Fitting a minibinder to a gamma-glutamylcyclotransferase family protein

This site on a gamma-glutamylcyclotransferase family protein from Bacillaceae mixes aromatic rings with acidic and basic side chains. A binder must cover the rings without burying an unpartnered charge, and the tyrosines offer both a greasy face and a hydroxyl for hydrogen bonding.

Target sequence: MKDHLVFVYGTLRKGEKYSYYLNKAECLEENCTIEGQLYDTGWGYPALLLESGIVPVKGELYRVSSEQLKELDRLEDYEEYGANNLYERIITKVTTEKGEQEAIVYVMASIKDHFNKIDGNDWILRKK

Starting binder: RLSVDEMREQMERYLRENLGSDDLELQADVERIVRRIHQAGDDSARYEPEAREVLERIEAAAA

The two are predicted to dock like this:
């Protein structure tokens, strides 16, 4: 079985509404970051874009099985070779206290006008 | 006959009422179509067939 490393920054984080997707996955790091910019969609989930932010994006790093990765893909609306994916799955560099690691992250290609930049780049610490 | 917006509202109710469900595939499918409807804006009616199919699955699961 092949394991995958996934960086999560939104609804999958500990205490967030879909964190139970990762109940059986190993959390490797609870405090790690990537480069990017979070936006609040206003619809109950963030969007991550690959643009430079003022501060790093806060998140968590998990080890998941290939079966768990398929469940995450389904939730994030990603299909390999899909022509109209709402999100894309990329490999990015995650900064942890133990050094840098590569991990899968789900990103959105663009934003809508009503999306609001999350200045602190931390979904949990945003205003509710 | 429900509009796509009316179906989205019912699906959003399902999501609120069923957090933590062990039916991960249905929950993911409901979340996905709701997000597609939101993102499509004026073009959201194109998702009416998919939304109807997912709503029927919700109703079947409740039976």
């Amino acid at each position: 079985m092949k394991d995958h490393l996934v960086f999560v920054y939104g609804t999958l984080r500990k205490g967030e509404k879909y964190s139970y997707y990762l109940n059986k996955a190993e959390c490797l790091e609870e405090n790690c970051t990537i480069e990017g910019q979070l936006y609040d969609t206003g619809w109950g989930y963030p969007a991550l874009l690959l643009e430079s932010g003022i501060v790093p994006v806060k998140g968590e790093l998990y080890r998941v099985s290939s079966e768990q990765l398929k469940e995450l893909d389904r939730l994030e609306d990603y299909e390999e070779y899909g022509a109209n994916n709402l999100y894309e799955r990329i490999i990015t560099k995650v900064t942890t206290e133990k050094g840098e690691q590569e991990a899968i992250v789900y990103v959105m290609a663009s934003i809508k006008d009503h999306f609001n930049k999350i200045d602190g780049n931390d979904w949990i610490l945003r205003k509710k | 006959r429900l509009s796509v917006d009316e179906m989205r509202e019912q699906m959003e109710r399902y999501l609120r009422e069923n957090l933590g469900s062990d039916d991960l595939e249905l929950q993911a499918d409901v979340e996905r179509i709701v997000r597609r409807i939101h993102q499509a804006g004026d073009d959201s009616a194109r998702y009416e067939p998919e939304a109807r199919e997912v709503l029927e699955r919700i109703e079947a699961a409740a039976a």

The binder has 63 residues in three helices and meets the target mainly through the second. Every structure and every effect on binding described here comes from computation, not experiment.

The first trial mutates Q to M at positions 27 and 39. Binder Q27 hydrogen-bonds to target Y20, while Q39 lies against target W43 and L86 and hydrogen-bonds to Y45. The pair is predicted to stabilize the complex greatly and is kept. M27 only grazes the target's tyrosines, whereas M39 packs against W43, L86 and K112, retaining a backbone hydrogen bond to K112. A flexible nonpolar chain plausibly suits that patch, though the two mutations share the credit.

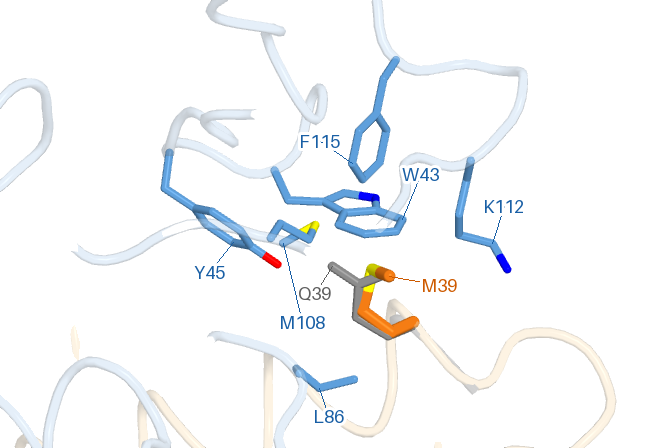
Q to M at position 39 near target W43, L86 and K112, with the old side chain gray, the new one orange and target residues blue. Dashes in these pictures mark polar contacts in a single prediction; the text counts only contacts that most of the models share.

Next come S to I at position 21, a loop residue brushing target Y20, and M to A at position 39, which rests on target W43, L86 and K112. The result is a poorer predicted binder. I21 adds nothing and A39 keeps only the backbone bond, so lost packing is the likely cost.

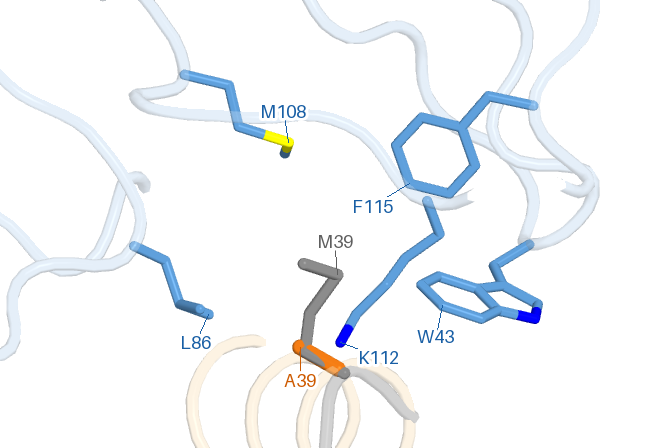
M to A at position 39, with target W43, L86 and K112.

Trial 3 combines G to E at position 20, L to P at 24, E to H at 31 and H to T at 38. The old residues touch, respectively, target Y20, Y20 and Y21, Y18 and L75, and W43. The set is predicted to be strongly deleterious, and no reliable pose emerges. Proline could distort the helix, but any of the four may be responsible.

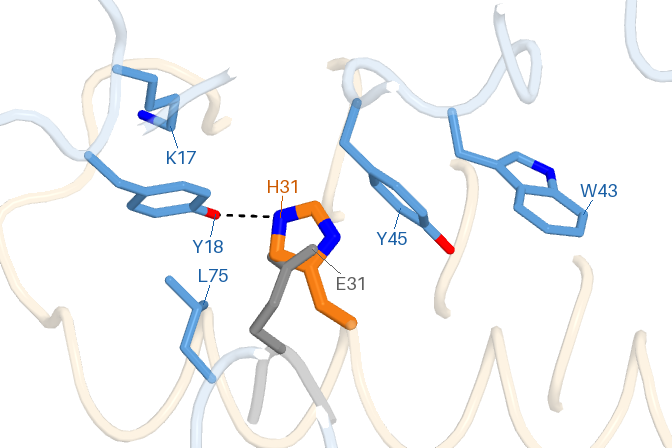
E to H at position 31, near target Y18 and L75.

Trial 4 pairs S to V at position 21, near target Y20, with R to W at position 35, where arginine lies on target Y45 and forms a salt bridge with E76. This is predicted to destabilize the complex severely. The binding mode becomes uncertain, perhaps because tryptophan is bulky and cannot replace the charge pair.

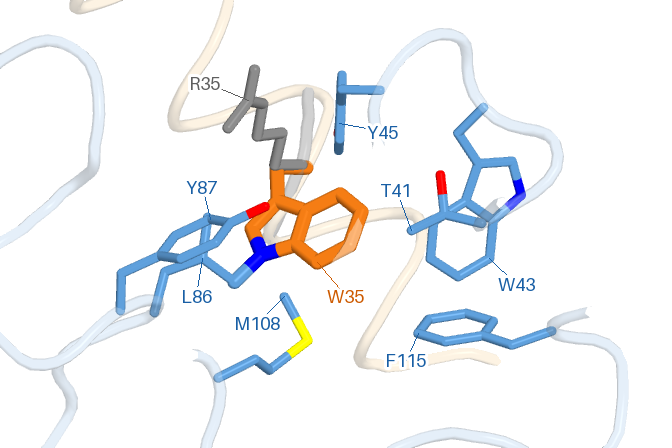
R to W at position 35, among target W43, Y45 and Y87.

Trial 5 mutates E to I at position 25, M to V at 27, I to M at 33 and H to Q at 38. Binder E25 pairs with target R74, M27 skims the tyrosines, I33 has no steady contact, and H38 leans on target W43. The combination is predicted to be beneficial and becomes the best design so far. I25 packs against R74 without the salt bridge, V27 settles on Y18 and Y21, and Q38 keeps W43 while hydrogen-bonding to Y45. These gains may outweigh the lost charge pair and a lost backbone bond from binder G20 to target Y20.

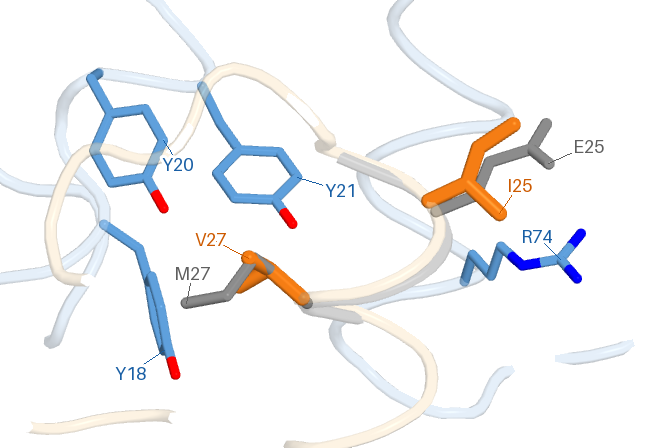
M to V at position 27 and E to I at 25, with target Y18, Y21 and R74.

Trial 6 makes L to W at position 19, D to E at 29, Q to E at 38 and M to R at 39. Binder L19 touches target K17, D29 pairs with R74, Q38 bonds to Y45, and M39 now also reaches M108 and F115. The variant is a far poorer predicted binder, with no dependable pose. Placing charges against the largely nonpolar patch around target W43 is one possible cause.

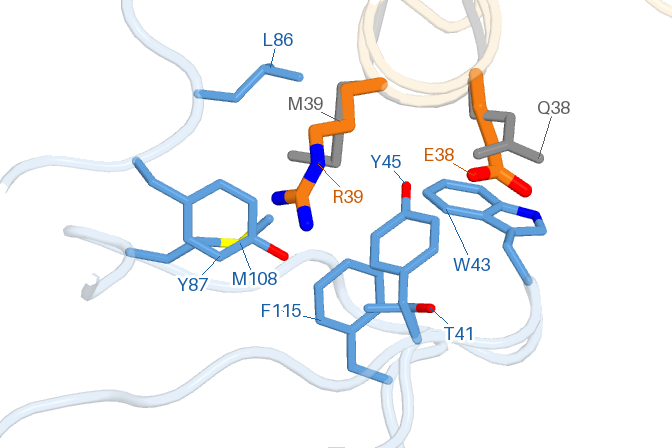
M to R at position 39 and Q to E at 38, laid onto the earlier pose near target W43, Y45 and F115.

Then come L to F at position 19, against target K17, and R to I at position 32, which touches target D77 but sits near the like-charged R74. The pair is predicted to be deleterious. F19 adds target Y20, and I32 contacts L75, E76, D77 and L86. However, binder R35 loses its salt bridge to target E76 and M39 leaves L86, which may cancel the extra packing.

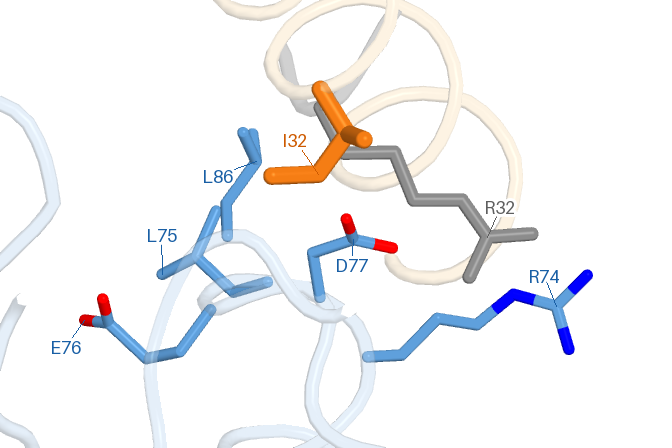
R to I at position 32, beside target R74, E76 and D77.

Trial 8 tries E to M at position 31, which hydrogen-bonds to target Y18, and M to V at position 39, in the patch around target W43. It is predicted to destabilize the complex sharply. M31 packs on Y18, Y45 and L75 without the hydrogen bond, and V39 falls short of M108 and F115. Both losses could matter.

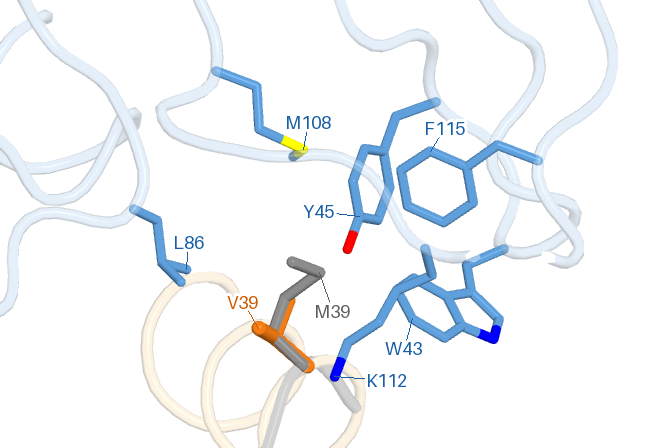
M to V at position 39, with target W43, M108 and F115.

Trial 9 changes A to N at position 28, tucked against target R74 and L75, and R to L at position 36, salt-bridged to target D77. The predicted effect is strongly deleterious. With no trustworthy pose, crowding at 28 and loss of the charge pair remain conjectures.

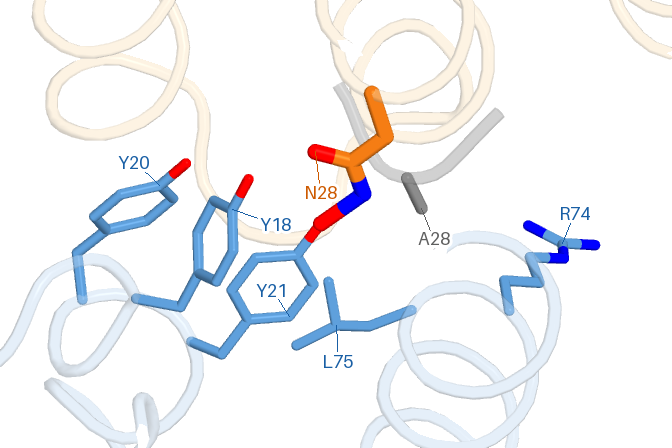
A to N at position 28, near target Y21, R74 and L75.

In trial 10, V to H at position 27, on target Y18 and Y21, accompanies M to A at position 39, on the target's W43 patch. This gives a much poorer predicted binder that cannot be placed with confidence. Disturbing nonpolar contacts at both ends of the helix may be too much.

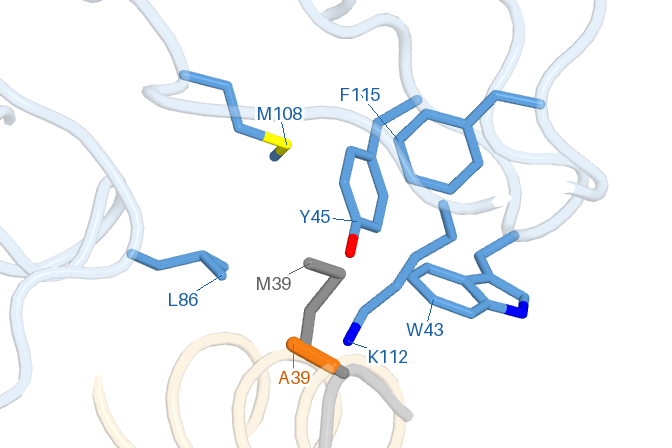
M to A at position 39, with target W43, L86 and F115.

Trial 11 mutates I to Q at position 25, against target R74, and R to Y at position 36, paired with target D77. These are predicted to destabilize the complex markedly. Q25 still touches R74, but Y36 offers D77 only a neutral hydrogen bond. That, and binder V27 and A28 losing contacts with target Y21, may explain the drop.

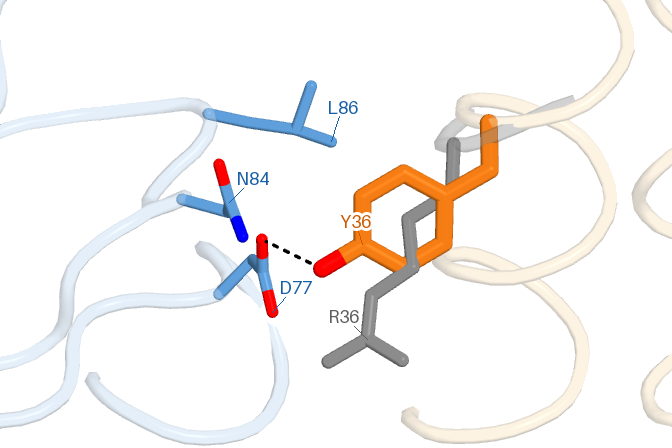
R to Y at position 36, beside target D77 and L86.

Next are L to F at position 15, grazing target Y18, and L to I at position 24, packed on target Y20 and Y21. The variant is predicted to be deleterious. F15 stays peripheral, while I24 trades Y20 for E71, suggesting that leucine's shape better fits the tyrosine pair.

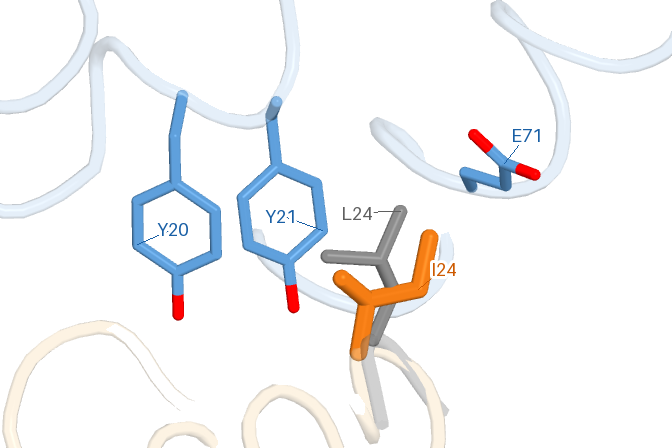
L to I at position 24, with target Y20, Y21 and E71.

Trial 13 makes A to I at position 28, against target R74 and L75, and D to S at position 29, salt-bridged to R74. It yields a far poorer predicted binder and no convincing pose. Again, a larger residue at 28 coincides with a lost charge pair, so their effects cannot be separated.

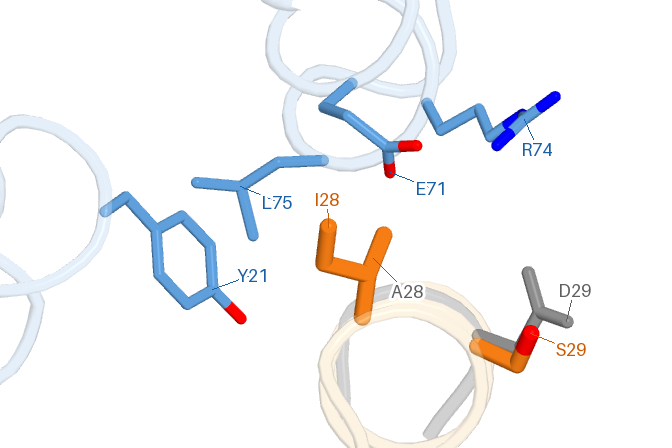
A to I at position 28 and D to S at 29, near target R74 and L75.

Trial 14 mutates V to A at position 30 and A to Q at position 63, neither of which steadily touches the target. The pair is predicted to stabilize the complex and is carried forward. Both positions remain out of contact, and although binder R32 now packs against target R74, the contacts do not really explain the gain.

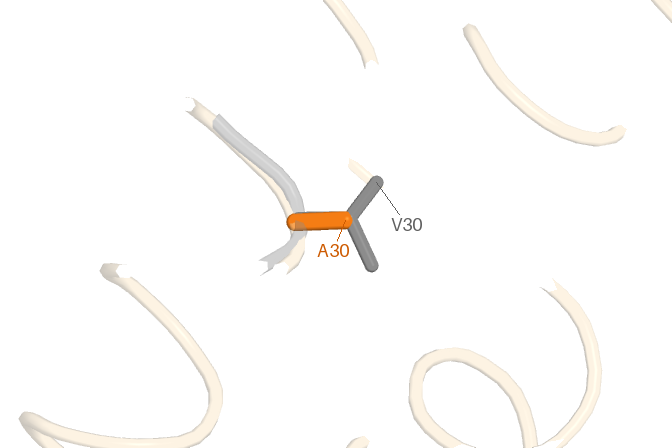
V to A at position 30, with no target residue close enough to draw.

Trial 15 brings V to Q at position 27, on target Y18 and Y21, and M to E at position 39, on target W43, L86, K112 and F115. The prediction is strongly deleterious. Q27 exchanges its packing for a hydrogen bond to Y20. E39 bonds to Y45 but loses the K112 and F115 packing, while binder Q38 loses Y45 and E31 loses a salt bridge to target K17. The new hydrogen bonds seem poor compensation.

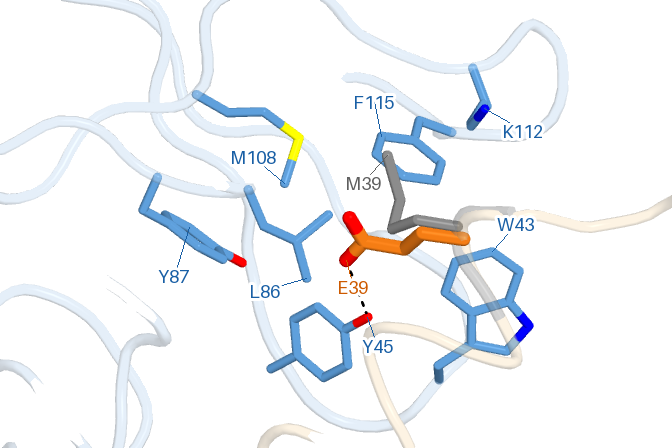
M to E at position 39, with target W43, Y45 and F115.

Trial 16 combines L to M at position 19, E to K at 31, R to E at 35 and R to K at 46. Binder L19 and E31 contact target K17, R35 pairs with target E76, and R46 makes no steady contact. The set is predicted to destabilize the complex greatly, leaving the pose unresolved. The charge reversals probably turn attraction into repulsion.

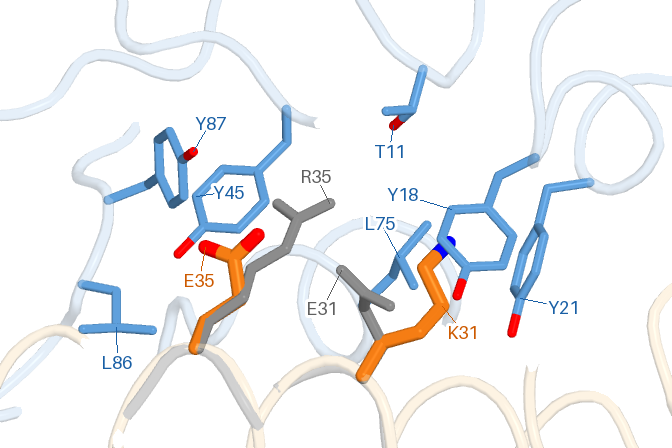
R to E at position 35 and E to K at 31, laid onto the earlier pose near target Y18, Y45 and L75.

Then come G to S at position 20, skimming target Y20, and D to N at position 29, paired with target R74. This is a poorer predicted binder. S20 packs on Y20, but binder L19 leaves target K17, and N29 reduces the salt bridge to a presumably weaker hydrogen bond.

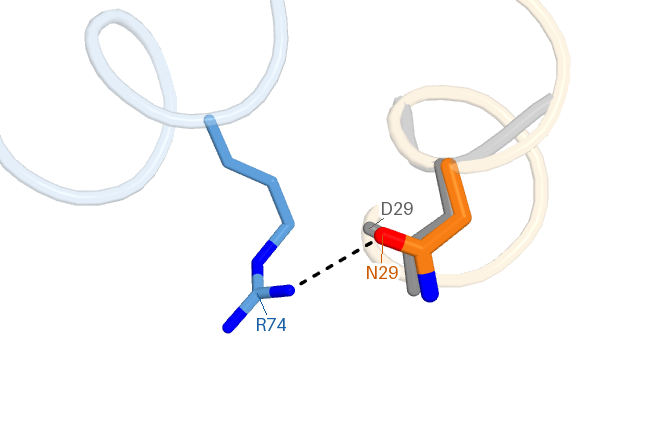
D to N at position 29, facing target R74.

Trial 18 makes L to I at position 15, S to V at 21, E to Y at 31 and Q to L at 38. The first two hardly touch the target, whereas binder E31 bonds to target K17 and Y18, and Q38 to Y45. The combination is predicted to be highly deleterious. I15, Y31 and L38 all pack against target aromatics, but those polar bonds vanish and binder V27 leaves its tyrosines. Nonpolar contact apparently cannot make up the difference.

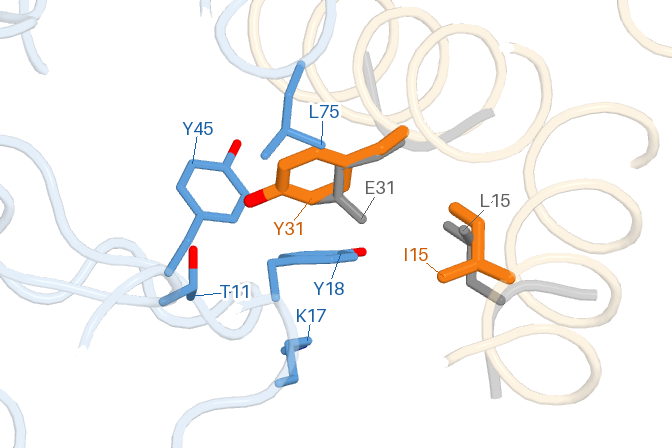
E to Y at position 31 and L to I at 15, near target K17, Y18 and L75.

Trial 19 restores two starting residues, with V to Q at position 27, on target Y18 and Y21, and Q to H at position 38, bonded to target Y45. It is predicted to destabilize the complex. Q27 again swaps packing for a bond to Y20, and H38 keeps W43 but loses Y45. The drop is smaller than in trial 15, hinting that E39 was costly there.

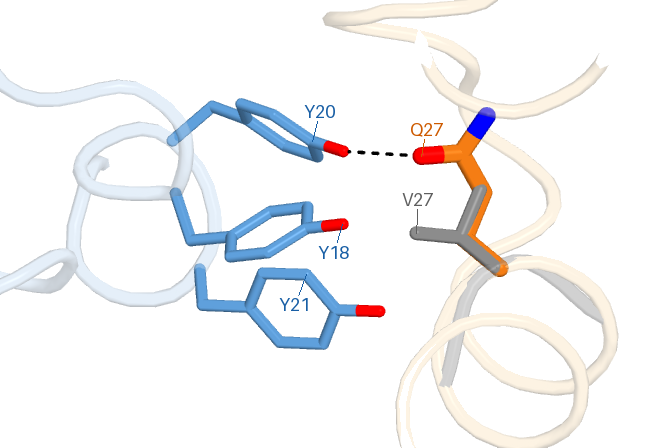
V to Q at position 27, with target Y18, Y20 and Y21.

The best design overall comes from trial 14. It carries I25, V27, A30, M33, Q38, M39 and Q63, has a confidently modelled interface, and is a far better predicted binder than the start.

Final binder: RLSVDEMREQMERYLRENLGSDDLILVADAERMVRRIQMAGDDSARYEPEAREVLERIEAAAQ

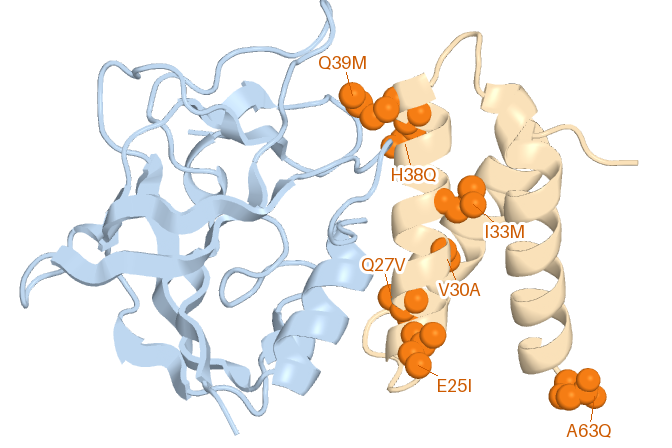
The whole final complex, with the target pale blue, the binder pale orange and side chains that differ from the start as orange spheres.

The predictions favor a helix with nonpolar contacts at both ends and matched charges between. At one end, binder L24 and V27 cover target Y18, Y20 and Y21, with a small A28 against L75. At the other, the long, uncharged M39 fills the patch of target W43, L86 and F115, and Q38 hydrogen-bonds to Y45. In between, acidic binder residues at 29 and 31 meet target R74 and K17, and arginines at 35 and 36 meet target E76 and D77.

Since mutations were always combined, these preferences are inferences. They argue against shortening or charging position 39, enlarging 28, making 27 polar, and neutralizing or reversing those four charges. Not every salt bridge appears necessary, as the one at position 25 was lost in a design predicted to improve, but extra packing generally did not repay the loss of the others.